The starting design is an 85-residue helical minibinder that rests its fourth and fifth helices against the FAD assembly factor SdhE from Burkholderiales.

Target sequence: MAADDQLLDERERSVIRWRCRRGLVENDLFIEQFFARHGQALTHGQAQALALLMDLSDNDLLDLLLRRKEPSGVQDTAAVRQLLELIRRPAPSPLG

Starting design: SRRVERGLREIVRIMRRGRKKEAVELFKRLFRENYSEKLEKASDDDFREVAEKIDRMMKNNKASEEELVRYMLDGLNYLIAIANQ

Predicted structure:
Amino acid sequence: MAADDQLLDERERSVIRWRCRRGLVENDLFIEQFFARHGQALTHGQAQALALLMDLSDNDLLDLLLRRKEPSGVQDTAAVRQLLELIRRPAPSPLG
Amino acid sequence: SRRVERGLREIVRIMRRGRKKEAVELFKRLFRENYSEKLEKASDDDFREVAEKIDRMMKNNKASEEELVRYMLDGLNYLIAIANQ
């Protein structure tokens, strides 16, 4: 089976969690919410996509999270786009 | 655990008072007392790197005590992860 679909173990989760600590509060709020929802069930493919996003500057990452930009260059992959939608997603509306 | 979280909170408070070197030594002691087998594989440089990242967060003046404790917990878990490699 492809390694991308395998779940991270506890050590791998701790490493990616630490890598995703940025320091800009606006980014960290999105990232914290993402890890609260998905952090215990991350796959290797998702971790690779997170690593690509974490290579961006704080401002470029925030523009992506706020939907002011879309992924480009090395970040323009299906995996990154799928992951980004999980990070961007607000809590479901009761009407929607 | 609650004991580890209380220790991390004390360390955050010491860092806020500008006593970073004391905070690092307390962080190493907390790790050693609660994870002694794993500490022997984590170096002083590893602890310093984690502390420096948390210090940068604290200098932004935007992080609450609760956020800094969570950051320190994430740093602790990272140290455990690399100490077991």
């Amino acid at each position: 089976m492809a390694a991308d679909d395998q779940l991270l173990d506890e050590r791998e989760r701790s490493v990616i969690r630490w890598r995703c600590r940025r320091g800009l509060v606006e980014n960290d709020l999105f990232i914290e919410q993402f890890f609260a929802r998905h952090g215990q069930a991350l796959t290797h493919g998702q971790a690779q996509a997170l690593a690509l996003l974490m290579d961006l500057s704080d401002n470029d990452l925030l523009d992506l999270l706020l939907r002011r930009k879309e992924p480009s260059g090395v970040q323009d992959t299906a995996a990154v786009r799928q992951l980004l939608e999980l990070i961007r997603r607000p809590a479901p509306s009761p009407l929607g | 655990s609650r004991r580890v979280e209380r220790g991390l909170r004390e360390i955050v408070r010491i860092m806020r008072r500008g006593r970073k070197k004391e905070a690092v030594e307390l962080f190493k002691r907390l790790f050693r007392e609660n994870y002694s087998e794993k500490l022997e594989k984590a170096s002083d440089d590893d602890f310093r790197e984690v502390a420096e990242k948390i210090d940068r967060m604290m200098k932004n003046n935007k992080a609450s005590e609760e956020e800094l404790v969570r950051y320190m917990l994430d740093g602790l878990n990272y140290l455990i992860a690399i100490a077991n490699q």

Binder residues V50, K53, I54, D74 and Y78 gather around the target's W18, while D74 also forms salt bridges with target R17 and R21. On one side, binder M57, N60, K62 and Y71 meet the stretch of target from R21 to V25, which is mostly loop. On the other, binder A81 and N84 lie against target R11.

All structures and outcomes here are computed predictions, untested by experiment. Each variant makes one edit to the binder's parent sequence, meaning the best design up to that point.

## V50->I

Binder V50, in helix 4, lies against target W18. Is V50->I a predicted upgrade over the parent sequence for binding?

Result: No, it is a predicted downgrade. Isoleucine still touches W18 but finds no new partner, so its extra methyl group may only crowd the site.

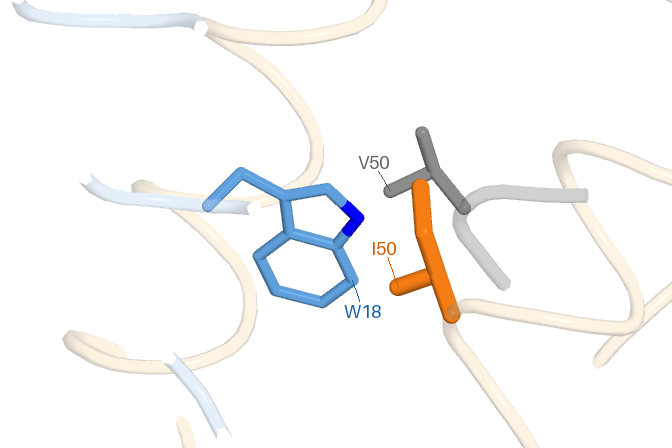
V50->I beside target W18, with the old side chain in gray, the new one in orange and the target in blue. These views use one predicted model apiece and draw its polar contacts as dashes; the text counts only contacts that most of the models share.

## Y71->F

Binder Y71, in helix 5, rests on target R21. How does predicted affinity change with Y71->F?

Result: Predicted affinity rises, and the edit is kept. F71 touches target W18 and G23 as well as R21. Binder N61 gains a hydrogen bond to the backbone of target V25, while binder I54 eases off W18. Shedding the hydroxyl probably lets the ring settle closer to the target's loop.

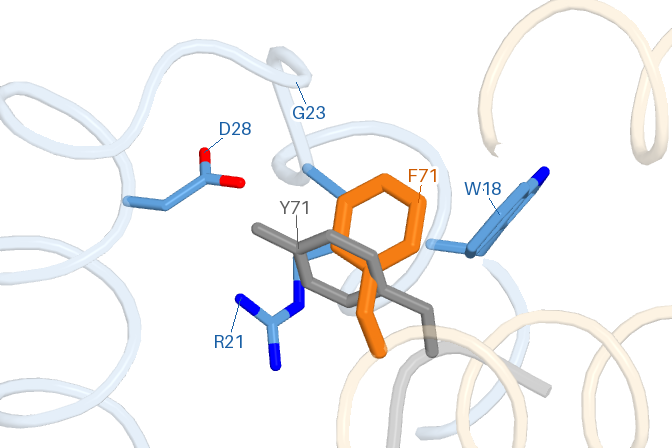
Y71->F with target W18, R21, G23 and D28.

## E10->R

Binder E10, in helix 1, has no lasting contact with the target. Is the E10->R variant predicted to bind more strongly or more weakly than the parent sequence?

Result: Neither, it is modelled as about on par, and E10 stays. Arginine finds no regular partner either, which likely explains why reversing the charge matters so little.

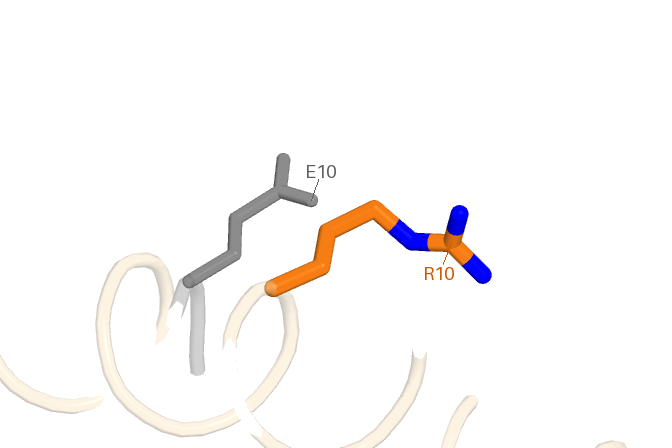
E10->R, with no target residue near enough to show.

## F71->R

Binder F71 touches target W18, R21 and G23. Is F71->R expected to be an upgrade for binding?

Result: No, the prediction is a downgrade. Arginine forms a salt bridge with target D28, but lies against the like-charged target R21 and gives up W18 and G23. Binder N61 also loses its hydrogen bond to target V25. Repulsion and lost ring packing seem to outweigh the new ion pair.

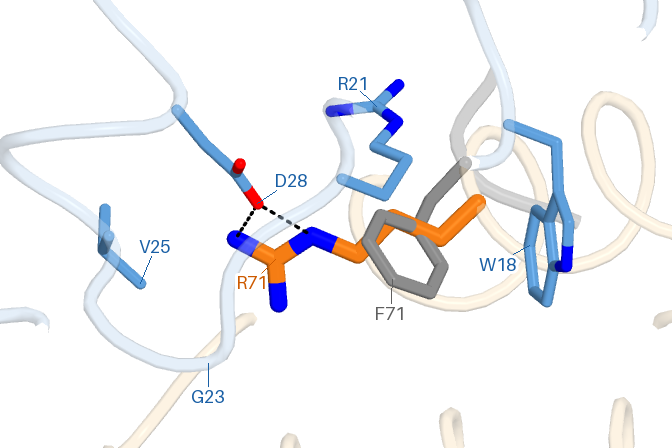
F71->R with target W18, R21, G23, V25 and D28.

## K53->I

Binder K53, in helix 4, lies along target W18 and R21 and hydrogen-bonds to their backbone. What does K53->I do to predicted affinity?

Result: Predicted affinity falls sharply. Isoleucine touches only W18, and its side chain cannot donate hydrogen bonds. Binder M57 loses target G23, and binder N61 loses its bonds to target G23 and V25, suggesting that lysine anchors this whole part of the interface.

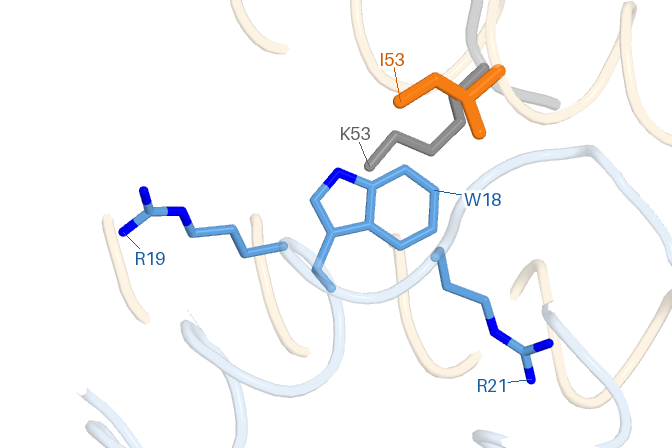
K53->I with target W18, R19 and R21.

## N77->Y

Binder N77, in helix 5, only grazes target S14. Is the N77->Y variant a stronger or weaker binder in the prediction?

Result: Weaker, as modelled. Tyrosine makes the same glancing contact with S14 despite its size, and the contacts do not explain the loss.

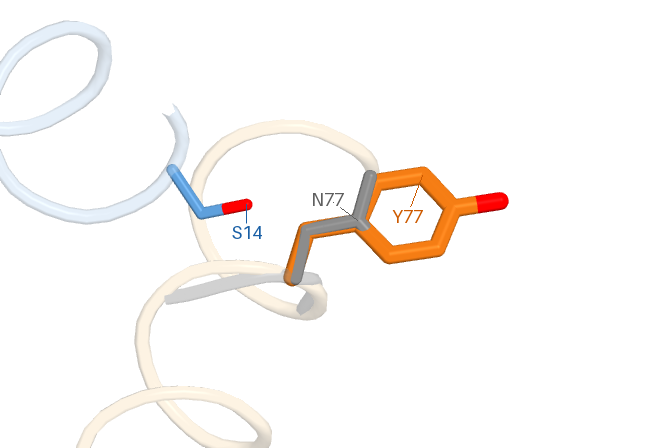
N77->Y beside target S14.

## K53->R

Binder K53 holds target W18 and R21 through packing and backbone hydrogen bonds. Is K53->R a predicted upgrade over the parent sequence?

Result: No, it is a sideways move in predicted binding, and lysine stays. Arginine makes the same contacts, although a few others between the binder and target G23 and V25 lapse. A long, positively charged hydrogen-bond donor appears to be what counts here.

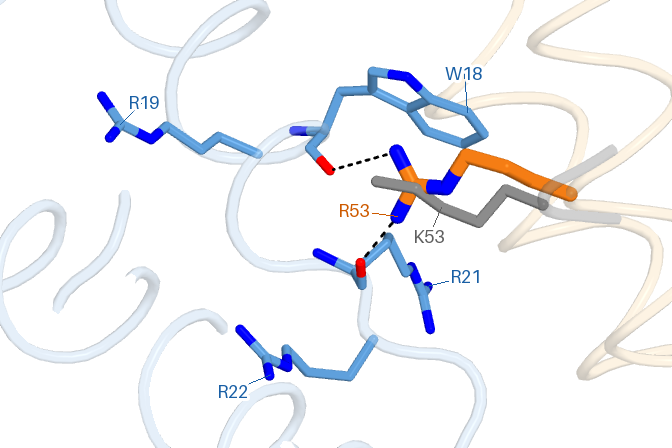
K53->R with target W18, R19, R21 and R22.

## F71->E

The ring of binder F71 sits among target W18, R21 and G23. How does predicted affinity respond to F71->E?

Result: Predicted affinity falls steeply, and the binder can no longer be placed reliably on the target. Glutamate might seem a match for R21, but it probably cannot replace the ring's broad nonpolar surface, and burying a charge is costly.

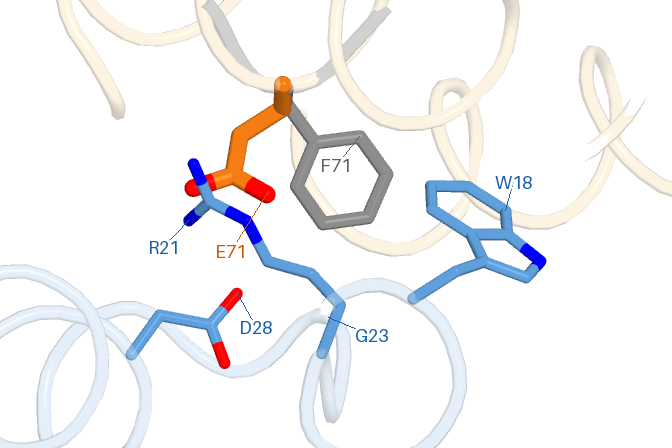
The F71->E variant laid onto the parent's pose, with target W18, R21, G23 and D28.

## I54->V

Binder I54, in helix 4, now just brushes target W18. Is the I54->V variant expected to bind more strongly or more weakly?

Result: More weakly, by prediction. Valine has no consistent target contact, binder K53 stops packing against target R21, and binder F71 leaves target G23. Isoleucine may help by holding those binder neighbors in place.

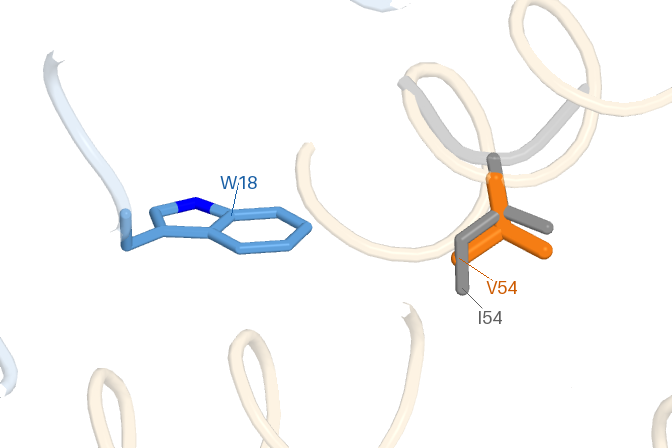
I54->V beside target W18.

## E67->M

Binder E67, in helix 5, makes only faint contact with target L29. Is E67->M an upgrade for predicted binding?

Result: Yes, it is a predicted upgrade, and it joins Y71->F in the parent sequence. Methionine lies against target V25, D28 and L29. Binder M57 and F71 also reach D28, though some packing against target R21 and G23 is lost. A flexible nonpolar chain likely suits V25 and L29, and removing a negative charge near D28 may help too.

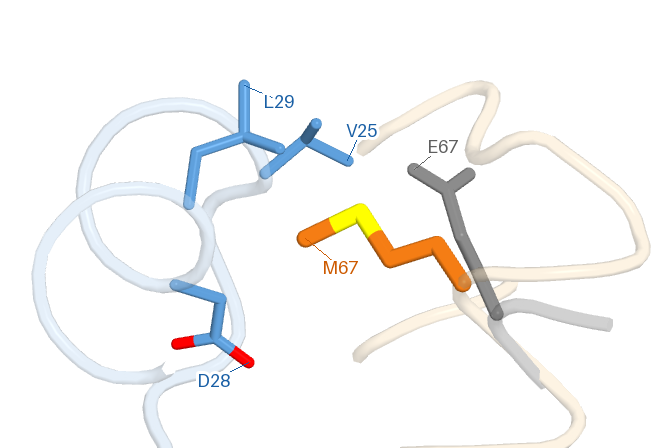
E67->M with target V25, D28 and L29.

## M57->F

Binder M57, in helix 4, touches target G23, V25 and D28. What change in predicted affinity comes from M57->F?

Result: Predicted affinity rises greatly, and the edit is carried forward. Phenylalanine has the same partners, while binder K53 packs against target R21 again and binder F71 leaves D28. The partners alone do not explain so large a gain. A flat, rigid ring may cover the backbone around the glycine more snugly than methionine does.

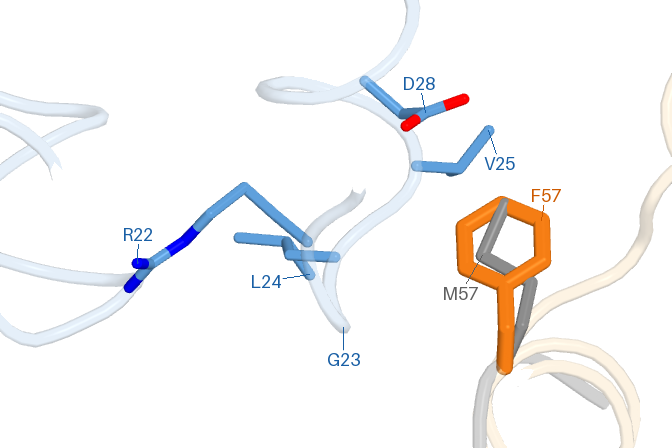
M57->F with target R22, G23, L24, V25 and D28.

## G75->W

Binder G75, in helix 5, is in marginal contact with target W18. Is the G75->W variant modelled as a stronger or weaker binder?

Result: Far weaker in the prediction, with no dependable bound arrangement. Glycine probably leaves room for W18 and the binder side chains around it, space that a bulky indole would invade.

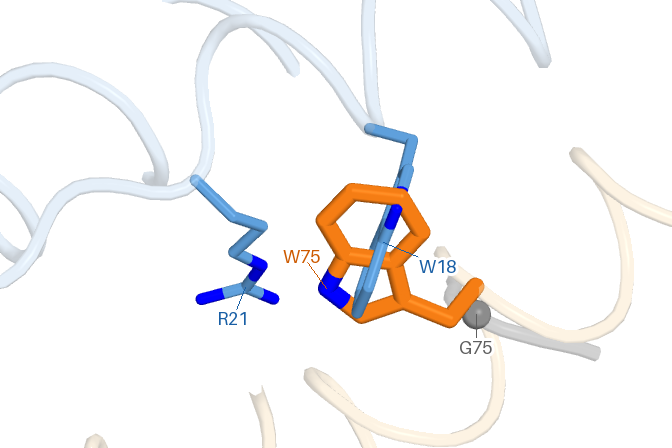
The G75->W variant superimposed on the parent's pose, with target W18 and R21.

## F71->W

In the current parent sequence, binder F71 rests against target W18 and R21. Is F71->W a predicted upgrade?

Result: No, it is a large downgrade in predicted binding, and no convincing complex emerges. Being aromatic is evidently not enough, and the double ring is probably too big for this space.

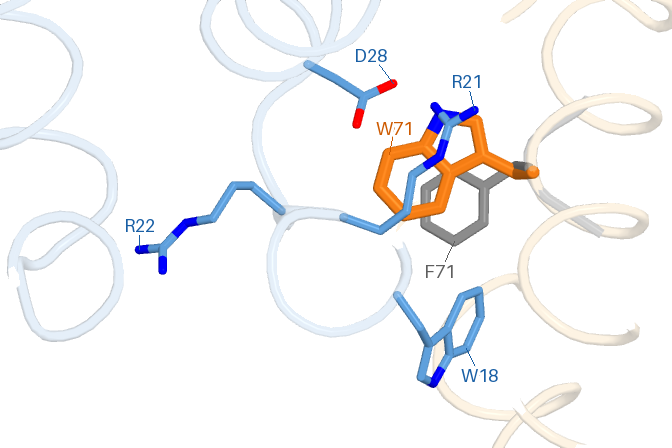
The F71->W variant overlaid on the parent's pose, with target W18, R21, R22 and D28.

## Y78->F

Binder Y78, in helix 5, covers target V15 and W18. Where does predicted affinity go with Y78->F?

Result: Predicted affinity falls. Phenylalanine keeps both partners, so the contacts leave the hydroxyl's value unexplained. The substitution that helps at binder position 71 does not transfer to this site.

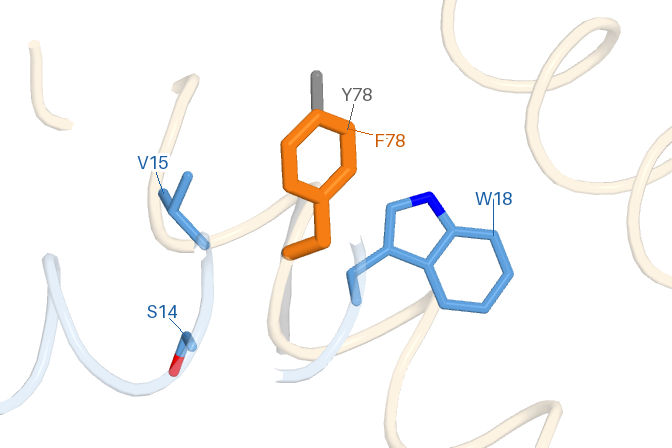
Y78->F with target S14, V15 and W18.

## F57->Y

Binder F57 lies over target G23, V25 and D28. Is the F57->Y variant predicted to be a stronger or weaker binder than the parent sequence?

Result: Weaker, as computed. Tyrosine keeps those contacts and even adds a hydrogen bond to D28. That bond may not repay the cost of stripping water from the hydroxyl and the carboxylate.

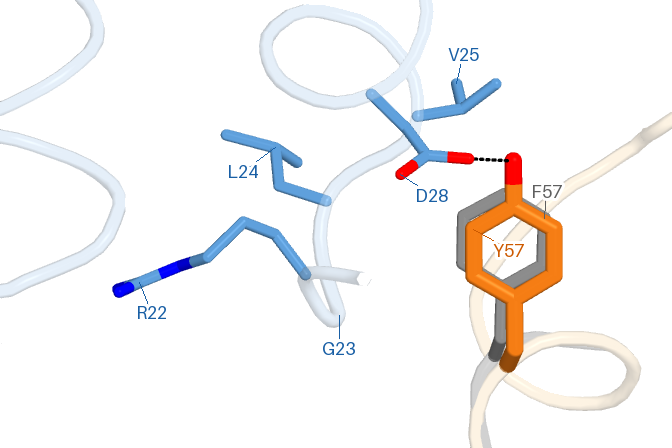
F57->Y with target R22, G23, L24, V25 and D28.

## A81->L

Binder A81, near the end of helix 5, touches target R11. Is A81->L expected to upgrade binding?

Result: No, it is a major predicted downgrade. Leucine reaches target V15 as well as R11, but back along the helix, binder M67, R70 and D74 lose their packing against target L29, E32 and R17, respectively. The larger side chain may lever the helix out of position.

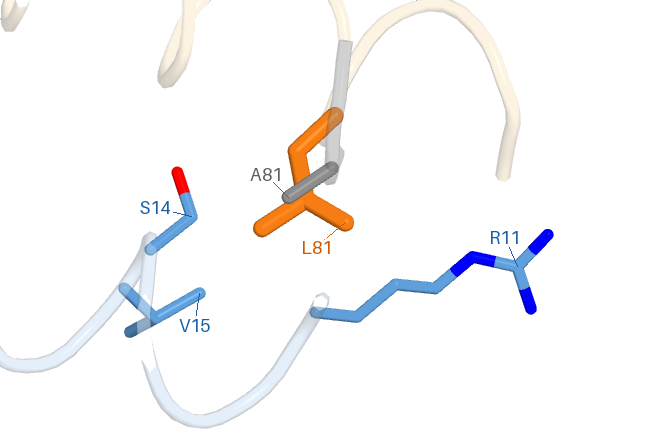
A81->L with target R11, S14 and V15.

## K53->R in the current parent

With F57 and M67 now in the binder, its K53 still lies against target W18 and R21 and bonds to their backbone. How does K53->R affect predicted affinity in this setting?

Result: Predicted affinity holds steady, and lysine is again retained. Arginine loses the packing against R21 but preserves the backbone hydrogen bonds, which supports the idea that they are this position's main contribution.

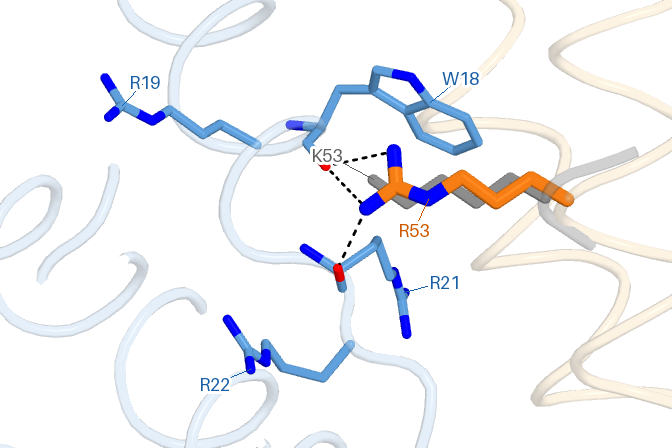
K53->R with target W18, R19, R21 and R22.

## F71->I

Binder F71 spans target W18 and R21. Does the F71->I variant bind more strongly or more weakly in the prediction?

Result: It is predicted to bind more weakly. Isoleucine keeps R21 but loses W18, and binder R70 ends up near the like-charged R21. Binder F57 picks up contacts with target R21 and R22, apparently without making up the difference. A shorter, branched side chain seems to lack the phenyl ring's reach and flat face.

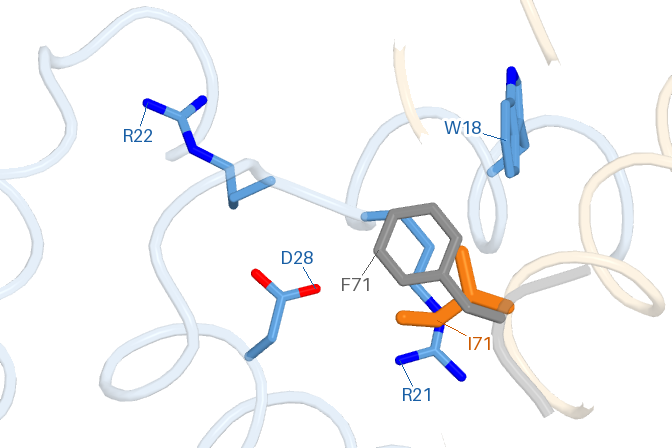
F71->I with target W18, R21, R22 and D28.

## R70->Q

Binder R70, in helix 5, lies against target E32 and forms a salt bridge with it. Is R70->Q a predicted upgrade over the parent sequence?

Result: No, it is a downgrade for modelled binding. Glutamine only skims target R21 and E32. Being shorter and neutral, it cannot keep the salt bridge, which is the likely source of the loss.

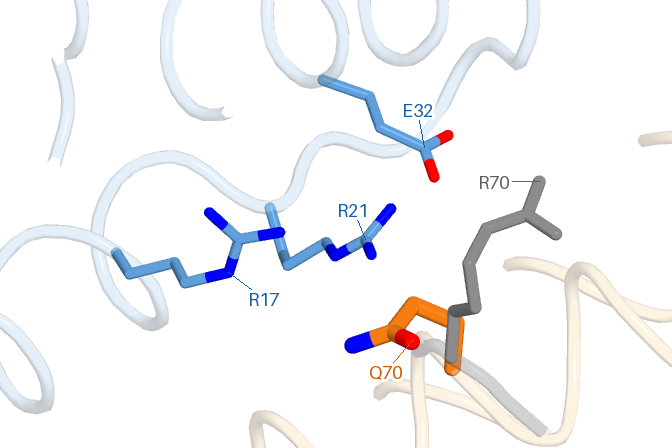
R70->Q with target R17, R21 and E32.

## Which design is best overall?

The best design carries Y71->F/E67->M/M57->F. It is predicted to bind far better than the starting design, and its interface is modelled with confidence.

Final design: SRRVERGLREIVRIMRRGRKKEAVELFKRLFRENYSEKLEKASDDDFREVAEKIDRFMKNNKASEEMLVRFMLDGLNYLIAIANQ

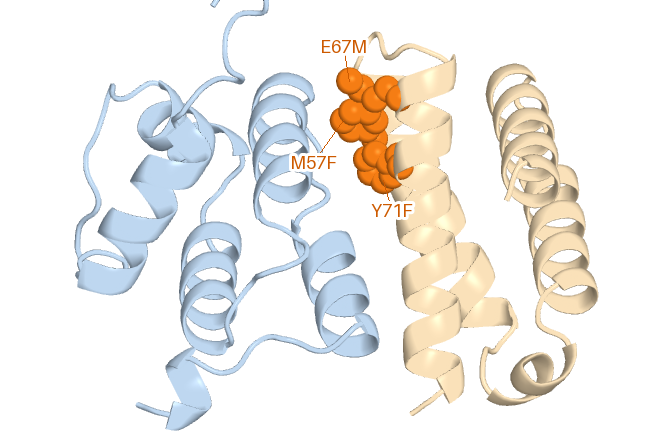
The whole final complex, with the target in pale blue, the binder in pale orange and the side chains changed by Y71->F/E67->M/M57->F as orange spheres.

## What does this target want from a binder?

The predictions favor well-fitted nonpolar side chains along the target's surface from W18 to L29. Phenylalanine at binder position 57 covers target G23, V25 and D28, and methionine at binder position 67 meets target V25 and L29. At binder position 71, against target W18 and R21, phenylalanine does better than tyrosine, isoleucine or arginine, and far better than tryptophan or glutamate.

They also favor polar anchors around that packing. Binder position 53 calls for a long hydrogen-bond donor, lysine or arginine, to reach the backbone of target W18 and R21, and binder R70 is worth keeping opposite target E32. Binder D74 pairs with target R17 and R21, and binder N61 bonds to the backbone of target G23 and V25, though no variant tests either position.

Around target W18, the predictions prefer the binder's existing V50, I54, G75 and Y78 to the replacements tried, and near target R11 they prefer the small A81. The main things to avoid are added bulk at binder positions 75 and 81, a charge or an oversized ring at 71, a ring hydroxyl at 57 or 71, and loss of the donor at 53. A new hydrogen bond or salt bridge does not by itself improve predicted binding, and the fit of the whole side chain appears to matter more.